The target was a nucleotidyltransferase from Actinomycetes.

Target sequence: MPESQIRRVPHDLSSTNPELVVRAAAPTLIQLAEERGFTRLAVFSSVARHQARIDSDVDLLVEAPPGTGIRELLALQELFSTVMGRPVDLVTYGGLKPCLDDVRGEAVLL

Starting minibinder sequence: MTPEEREELIEFLDYTLPRMMERVRRRLRNGEDKEDVAEDELYRFFLQYVSYTGLSPDNLPPEVKRFLEEFRDFVRSQ

The two are predicted to dock like this:
Amino acid sequence: MPESQIRRVPHDLSSTNPELVVRAAAPTLIQLAEERGFTRLAVFSSVARHQARIDSDVDLLVEAPPGTGIRELLALQELFSTVMGRPVDLVTYGGLKPCLDDVRGEAVLL
Amino acid sequence: MTPEEREELIEFLDYTLPRMMERVRRRLRNGEDKEDVAEDELYRFFLQYVSYTGLSPDNLPPEVKRFLEEFRDFVRSQ
Repeated sequence: MPESQIRRVPHDLSSTNPELVVRAAAPTLIQLAEERGFTRLAVFSSVARHQARIDSDVDLLVEAPPGTGIRELLALQELFSTVMGRPVDLVTYGGLKPCLDDVRGEAVLL
Repeated sequence: MTPEEREELIEFLDYTLPRMMERVRRRLRNGEDKEDVAEDELYRFFLQYVSYTGLSPDNLPPEVKRFLEEFRDFVRSQ
């Protein structure tokens, strides 16, 4: 058997695909969100469209509980970024209502 | 704009603008199209602005609007 068929060079960065990272991290992200009263966690933009590059940020959409302030949102965004090992942009469904229906239409619940 | 809304806007800008600038620098260094980067980063800014502040894009203070136009021009000139 040719040695080239037996040896598999590990694909460096195989776990860095943002879509795969989101899928792997989803249970953790959901748990962290739910502990804080956030629900309906979804991915949108390039990850949802299967167009994300290795170095893409991850765009997440979440339902914030009533009375959520900016500090809570920034803290959750930073926490998700830490879990994901890459920048996360967090957006809320409530923030979308007046202006941004396109995001709602492309979002994929985790 | 109420004083509370202004404080929240400042806090949002203090957090968001450095991240936006760093992302722009990374994307341009990686060879992404300048026009696409400029438009996409502004779109992402407004998504987060509405989400975090609860304010309408129409209520954005004139000085912030001017900054965003200068940002767009800067990115497109790189």

All structures and effects on binding described here were computed with a predictive model, and none was measured.

The Y52R variant was predicted to be strongly deleterious. In the parent, Tyr52 on the binder's second helix lay against the target's Ile70, Leu73, Leu74 and Leu90, and hydrogen-bonded to Gln77 and the Leu90 backbone. With arginine there, the model could not place the binder reliably. A flexible, charged side chain was probably a poor substitute for an aromatic ring in this hydrophobic patch.

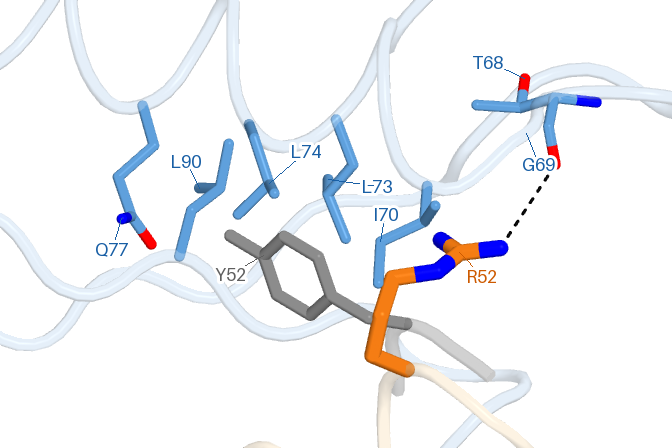
Y52R near target Ile70, Leu73, Leu74, Gln77 and Leu90, with the old side chain in gray, the new one in orange and target residues in blue. Dashes in these pictures mark polar contacts in a single prediction; the discussion ignores those that don't recur across predictions.

With R23H, predicted affinity fell. Arg23, on the binder's first helix, had formed salt bridges with the target's Asp57 and Asp89. Histidine touched and hydrogen-bonded to Asp57 but did not reach Asp89. Being shorter and mostly uncharged, it presumably complemented this acidic pair less well.

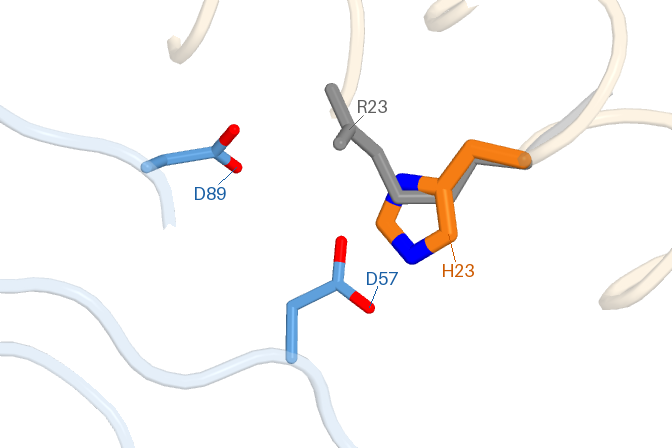
R23H beside target Asp57 and Asp89.

S51L was predicted to impair binding severely. Ser51, on the binder's second helix, had sat against the target's strand residue Val91 and hydrogen-bonded to the Thr92 backbone. The variant had no dependable bound arrangement. Leucine lacks a hydroxyl and was probably too bulky for so close an approach.

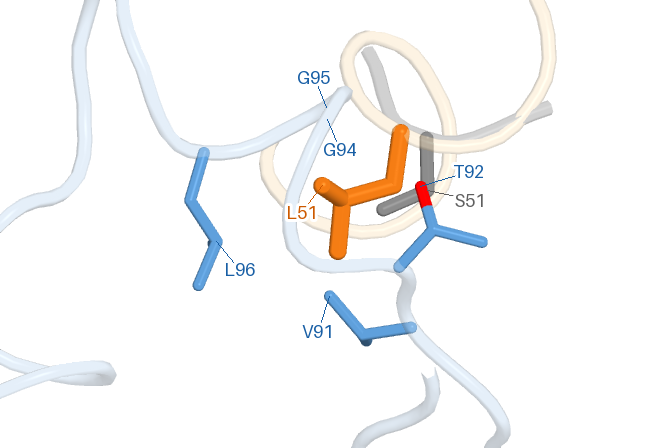
S51L, overlaid on the parent's pose, near target Val91, Thr92 and Leu96.

Predicted affinity dropped sharply for Q48N. The binder's Gln48, also on the second helix, had contacted target Asp89 and hydrogen-bonded to Gln77 and the Leu90 backbone. Asparagine keeps the amide but is a methylene shorter, and the variant's position on the target became uncertain. This suggested that the amide needed glutamine's full reach.

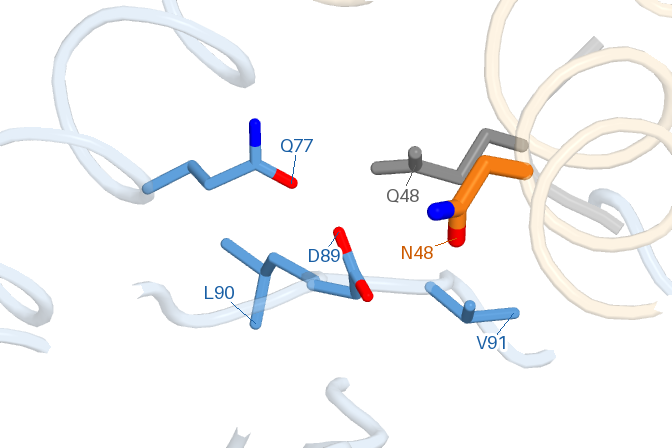
Q48N with target Gln77, Asp89 and Leu90.

The Y52T replacement was predicted to be deleterious, and the binder could not be positioned with confidence. Threonine has a hydroxyl, but was probably too short to reach tyrosine's hydrogen-bond partners or cover the target's Ile70, Leu73, Leu74 and Leu90. Together with the arginine result, this pointed to a need for a large, uncharged side chain.

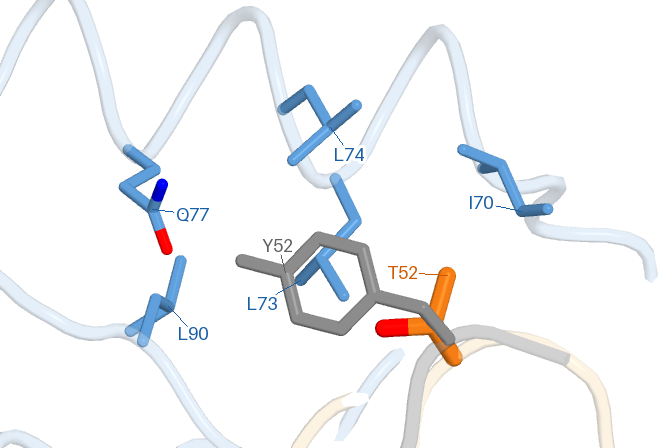
Y52T facing target Ile70, Leu73, Leu74, Gln77 and Leu90.

L47F was predicted to be neutral, and the parent was kept. Leu47, on the binder's second helix, had rested on the target's Phe44, Val91, Leu100 and Val103. Phenylalanine kept Leu100 and Val103 but traded Phe44 and Val91 for Leu96. This nonpolar surface seemed to accept either hydrophobic shape.

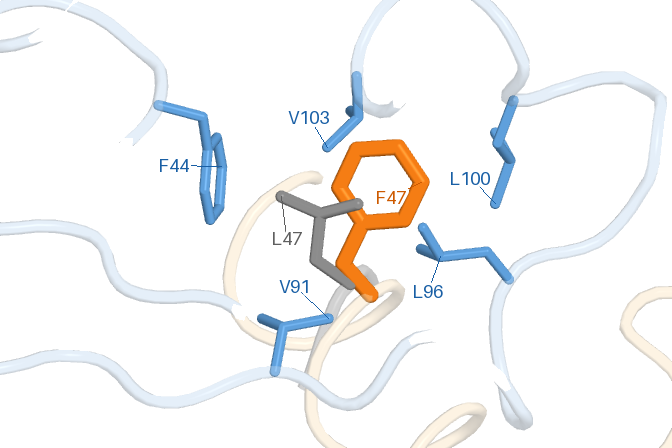
L47F among target Phe44, Val91, Leu96, Leu100 and Val103.

Y43K left predicted affinity essentially unchanged and was not adopted. On the binder's second helix, Tyr43's contact with target Leu100 gave way to a lysine salt bridge with Asp102, while binder Gln48 and Tyr52 lost their contacts with target Leu90. The new charge pair may have roughly offset the losses.

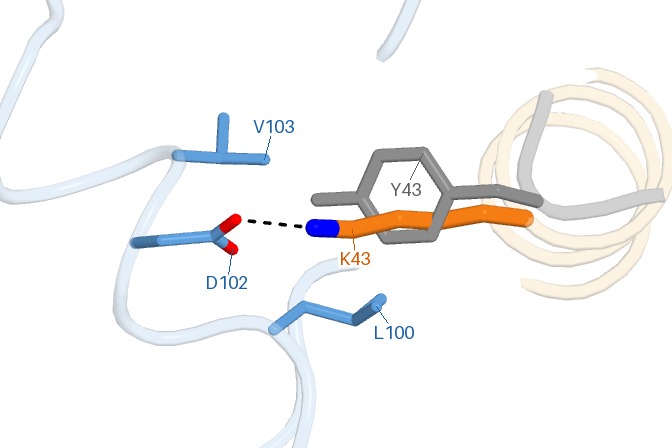
Y43K near target Leu100 and Asp102.

F12I was predicted to improve binding, and this variant became the parent. Both phenylalanine and isoleucine, on the binder's first helix, lay against target Ile70, so the direct contact did not explain the gain. Elsewhere, binder Arg19 moved from target Val88 and Asp89 to a salt bridge with Glu78, the backbone of binder Ser51 hydrogen-bonded to target Thr92, and binder Gln48 lost its bond to the Leu90 backbone. The smaller side chain may have let the helices settle differently.

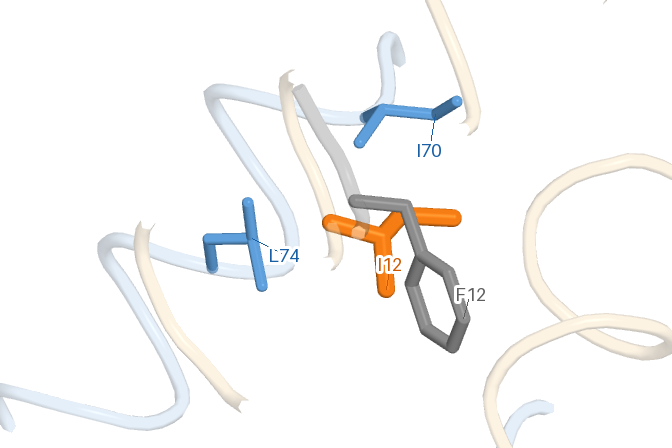
F12I next to target Ile70 and Leu74.

For E11K/R26F, both on the binder's first helix, predicted affinity fell. Glu11 had formed a salt bridge with target Arg71, whereas lysine put a like charge beside it. Arg26 had paired with target Asp55 and Asp57, whereas phenylalanine merely rested against Asp55. Either loss of charge complementarity could have mattered, and the variant did not separate them.

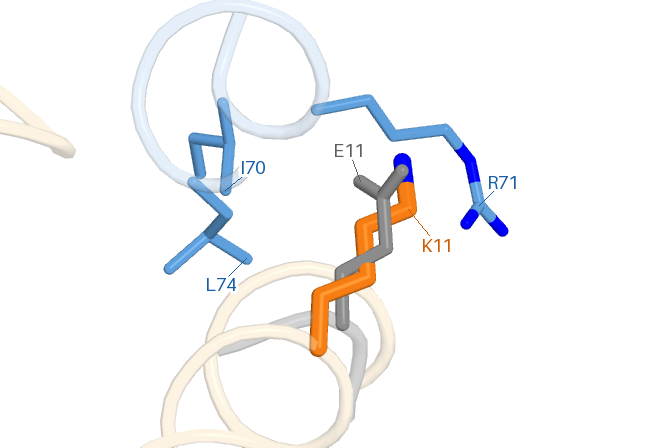
The E11K replacement with target Ile70, Arg71 and Leu74.

T53A was predicted to be highly deleterious. Thr53, on the binder's second helix, had only grazed target Ile70, and alanine made no lasting contact. Nearby, binder Ser51 stopped resting against target Thr92, and the backbone of binder Gly54 lost a hydrogen bond to target Lys97. Threonine's own contact was too slight to explain the effect, so it may have held the end of the helix in shape.

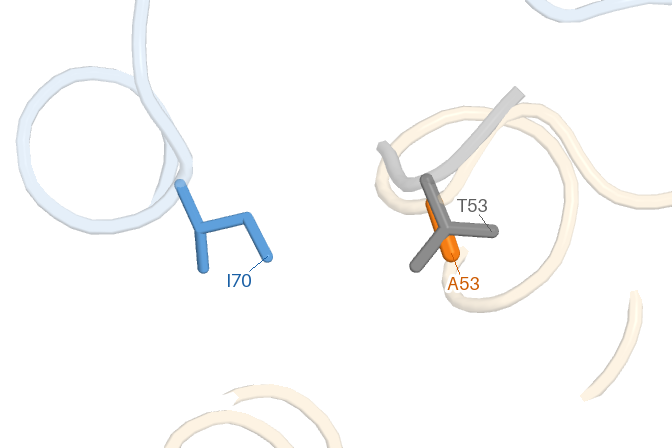
T53A near target Ile70.

The G54T variant was predicted to impair binding. Gly54, in the loop after the binder's second helix, had hydrogen-bonded through its backbone to target Lys97. Threonine had no persistent target contact, although binder Gln48 regained its bond to the Leu90 backbone. Glycine can adopt backbone angles that a branched residue disfavors, and this turn may have required them.

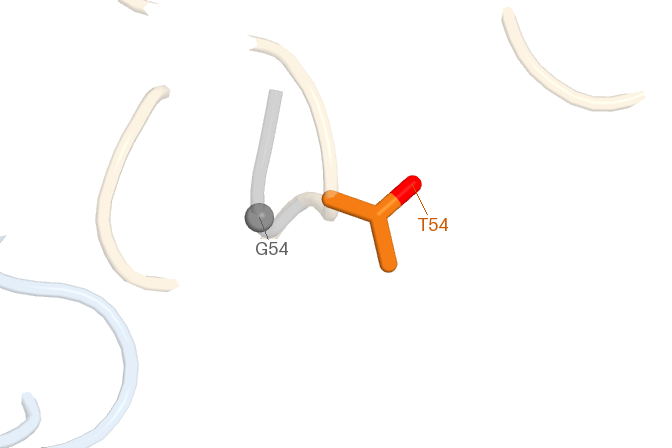
G54T, with no target residue close enough to be drawn.

With E41R, predicted affinity rose, and the variant was carried forward as the parent. Glu41, on the binder's second helix, had made no stable target contact, while arginine formed salt bridges with the target's Asp57 and Asp89. Reversing the charge near this acidic pair likely accounted for the gain. Along the first helix, binder Glu8 also paired with target Arg71, and Ile12 reached target Leu74.

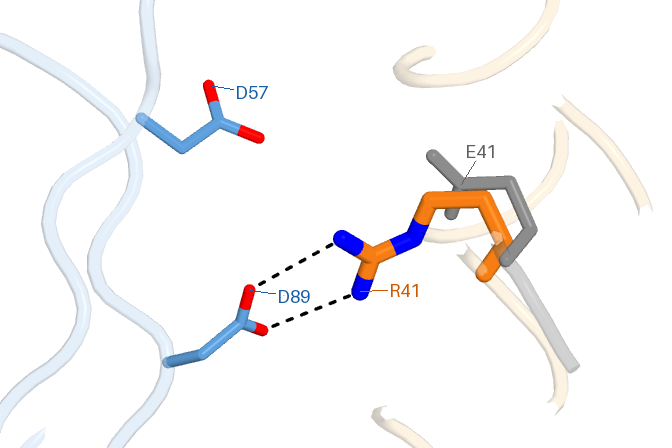
E41R beside target Asp57 and Asp89.

Y15H was predicted to be deleterious. Tyr15, on the binder's first helix, had lain against the target's Leu74 and Glu78 and hydrogen-bonded to the latter. Histidine only brushed them, and binder Gln48 and Ser51 also lost interactions with target Leu90 and Thr92, respectively. The smaller ring apparently lacked the reach to cover the leucine and bond to the glutamate.

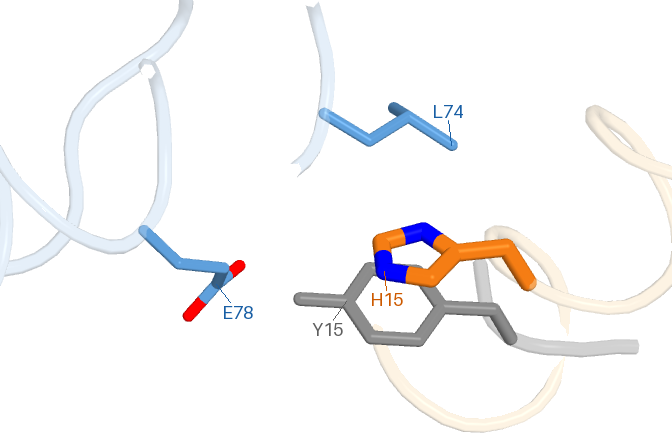
Y15H with target Leu74 and Glu78.

The E11V/I12F variant was predicted to be beneficial and became the new parent. Binder Val11 lay against target Arg71 in place of glutamate's salt bridge, and the restored Phe12 touched target Ile70 but no longer Leu74. Binder Glu7 now paired with Arg71, while Glu8 settled against Ile70 and hydrogen-bonded to its backbone. Arg71 thus had a nonpolar neighbor as well as acidic partners. Neither replacement could be credited alone, and since F12I had earlier been favorable, the preference at position 12 may have depended on its surroundings.

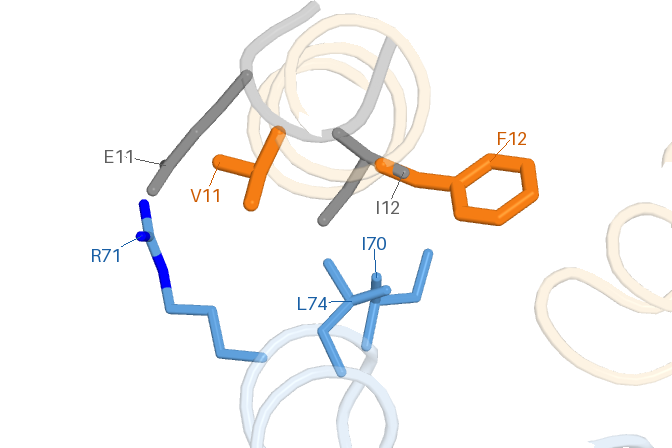
E11V/I12F near target Ile70, Arg71 and Leu74.

R41L lowered predicted affinity. The binder's salt bridges from position 41 to target Asp57 and Asp89 disappeared, and leucine found no lasting contact. Binder Arg19 paired with target Glu78, evidently without making up the loss. Arginine had now outperformed both an acidic and a nonpolar residue here, which suggested that its positive charge mattered.

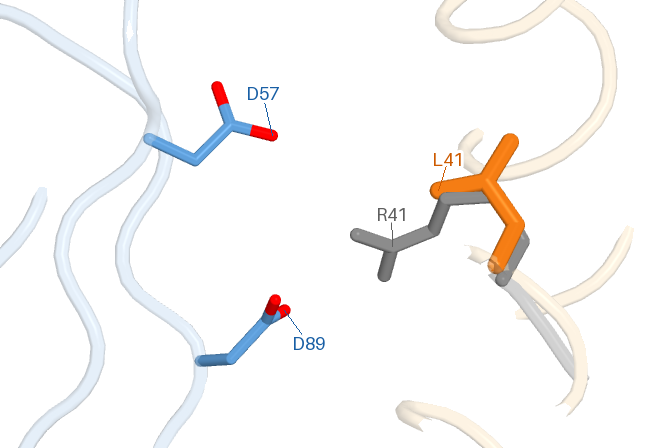
R41L facing target Asp57 and Asp89.

V11I/R26E was predicted to be neutral, so the parent stayed. Binder Ile11 rested on target Arg71 as valine had. Arg26 no longer made a regular target contact in this parent, and neither did glutamate, which may explain why the charge reversal was tolerated. Nearby, binder Arg23 lost its salt bridge to target Asp89, while binder Arg27 gained one to Asp57.

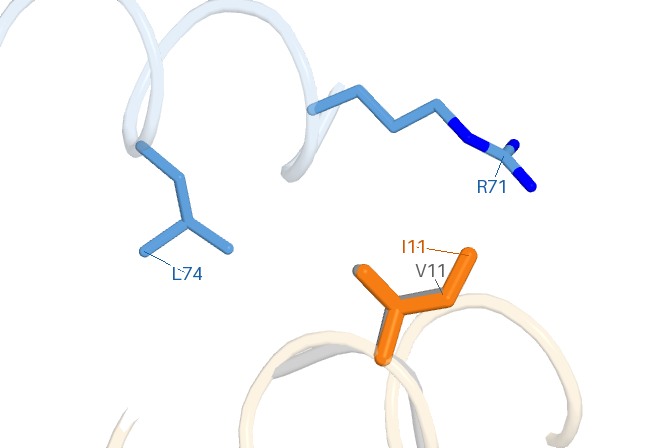
The V11I replacement with target Arg71 and Leu74.

Predicted affinity held steady with L9M, which was not retained. Leucine and methionine at this position on the binder's first helix both only skimmed target Ile70. Exchanging similar nonpolar side chains at the margin of the interface appeared to matter little.

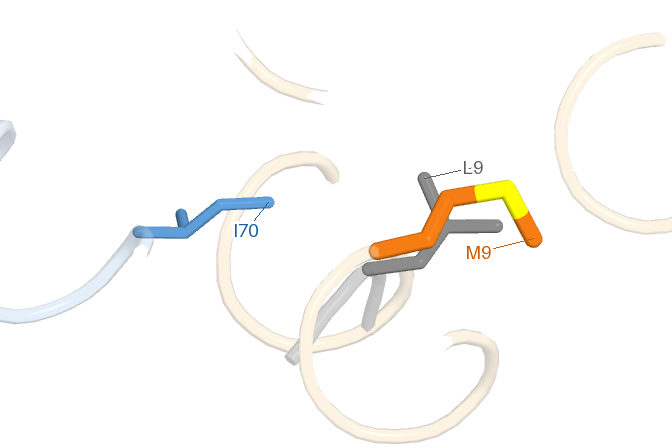
L9M near target Ile70.

L9H/E32D was predicted to impair binding greatly, and the model found no reliable placement for the binder. In the parent, Leu9 had scarcely touched target Ile70, while Glu32, in the loop between the binder's first and second helices, had formed a salt bridge with target Arg53. Polar histidine might have disturbed the binder's own packing, or the shorter aspartate might have missed Arg53. Their effects could not be told apart.

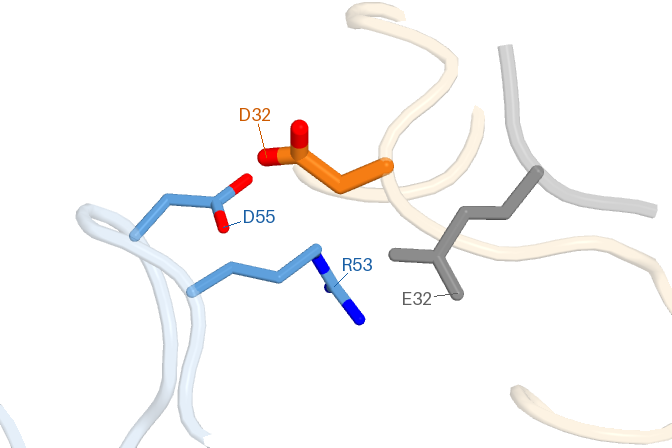
The E32D replacement, overlaid on the parent's pose, near target Arg53 and Asp55.

The N30R replacement was predicted to be neutral, and the parent was again kept. Asn30, late in the binder's first helix, had hydrogen-bonded to target Asp55. Arginine lay against that residue, formed a salt bridge with it and hydrogen-bonded to its backbone. The added interactions brought no clear benefit, perhaps because a charge pair at the edge of the interface competes with water.

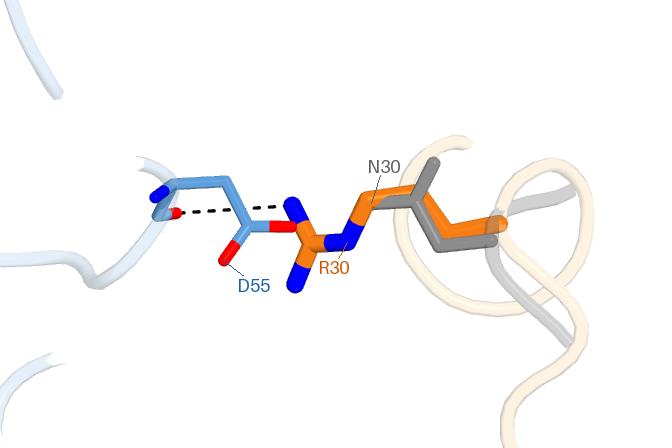
N30R beside target Asp55.

The best design overall was the parent produced by E11V/I12F. With Phe12 restored, it differed from the start only by E11V/E41R. Its predicted affinity was much higher than that of the starting design, and its interface was modelled with confidence.

Final sequence: MTPEEREELIVFLDYTLPRMMERVRRRLRNGEDKEDVAEDRLYRFFLQYVSYTGLSPDNLPPEVKRFLEEFRDFVRSQ

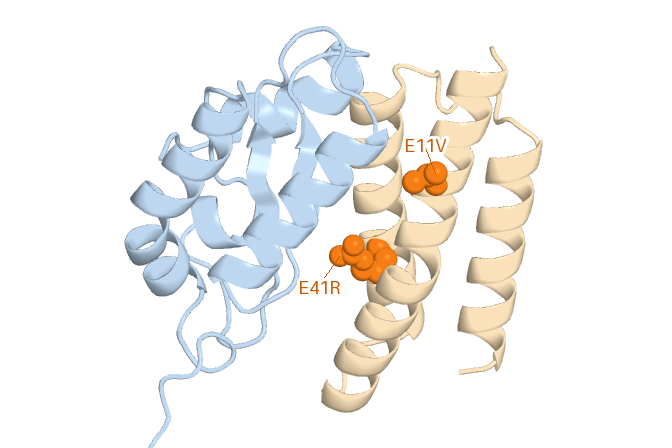
The final complex, with the target in pale blue, the binder in pale orange and the side chains that differ from the start as orange spheres.

Overall, the predictions favored a binder whose second helix fitted closely against the target's Leu90–Thr92 strand and the nonpolar residues around it. That fit called for tyrosine at binder position 52, the long amide of glutamine at 48, a small serine at 51 and a hydrophobic side chain at 47, with Thr53 and Gly54 preserved just beyond. The target's acidic Asp57 and Asp89 were best met by arginines at binder positions 23 and 41.

On the binder's first helix, the predictions favored Tyr15 against target Leu74 and Glu78, and a hydrophobic residue at 12 against Ile70. In the best design, target Arg71 had the nonpolar Val11 beside it and drew its salt bridges from binder Glu7 and Glu8. Binder positions 30 and 43 tolerated the basic residues tried. The changes to avoid were shortening the side chains at 15, 48, 52 or 53, putting arginine at 52, adding bulk at 51 or 54, and removing positive charge at 23 or 41. E11K/R26F and L9H/E32D were also disfavored, though they were assessed only as pairs.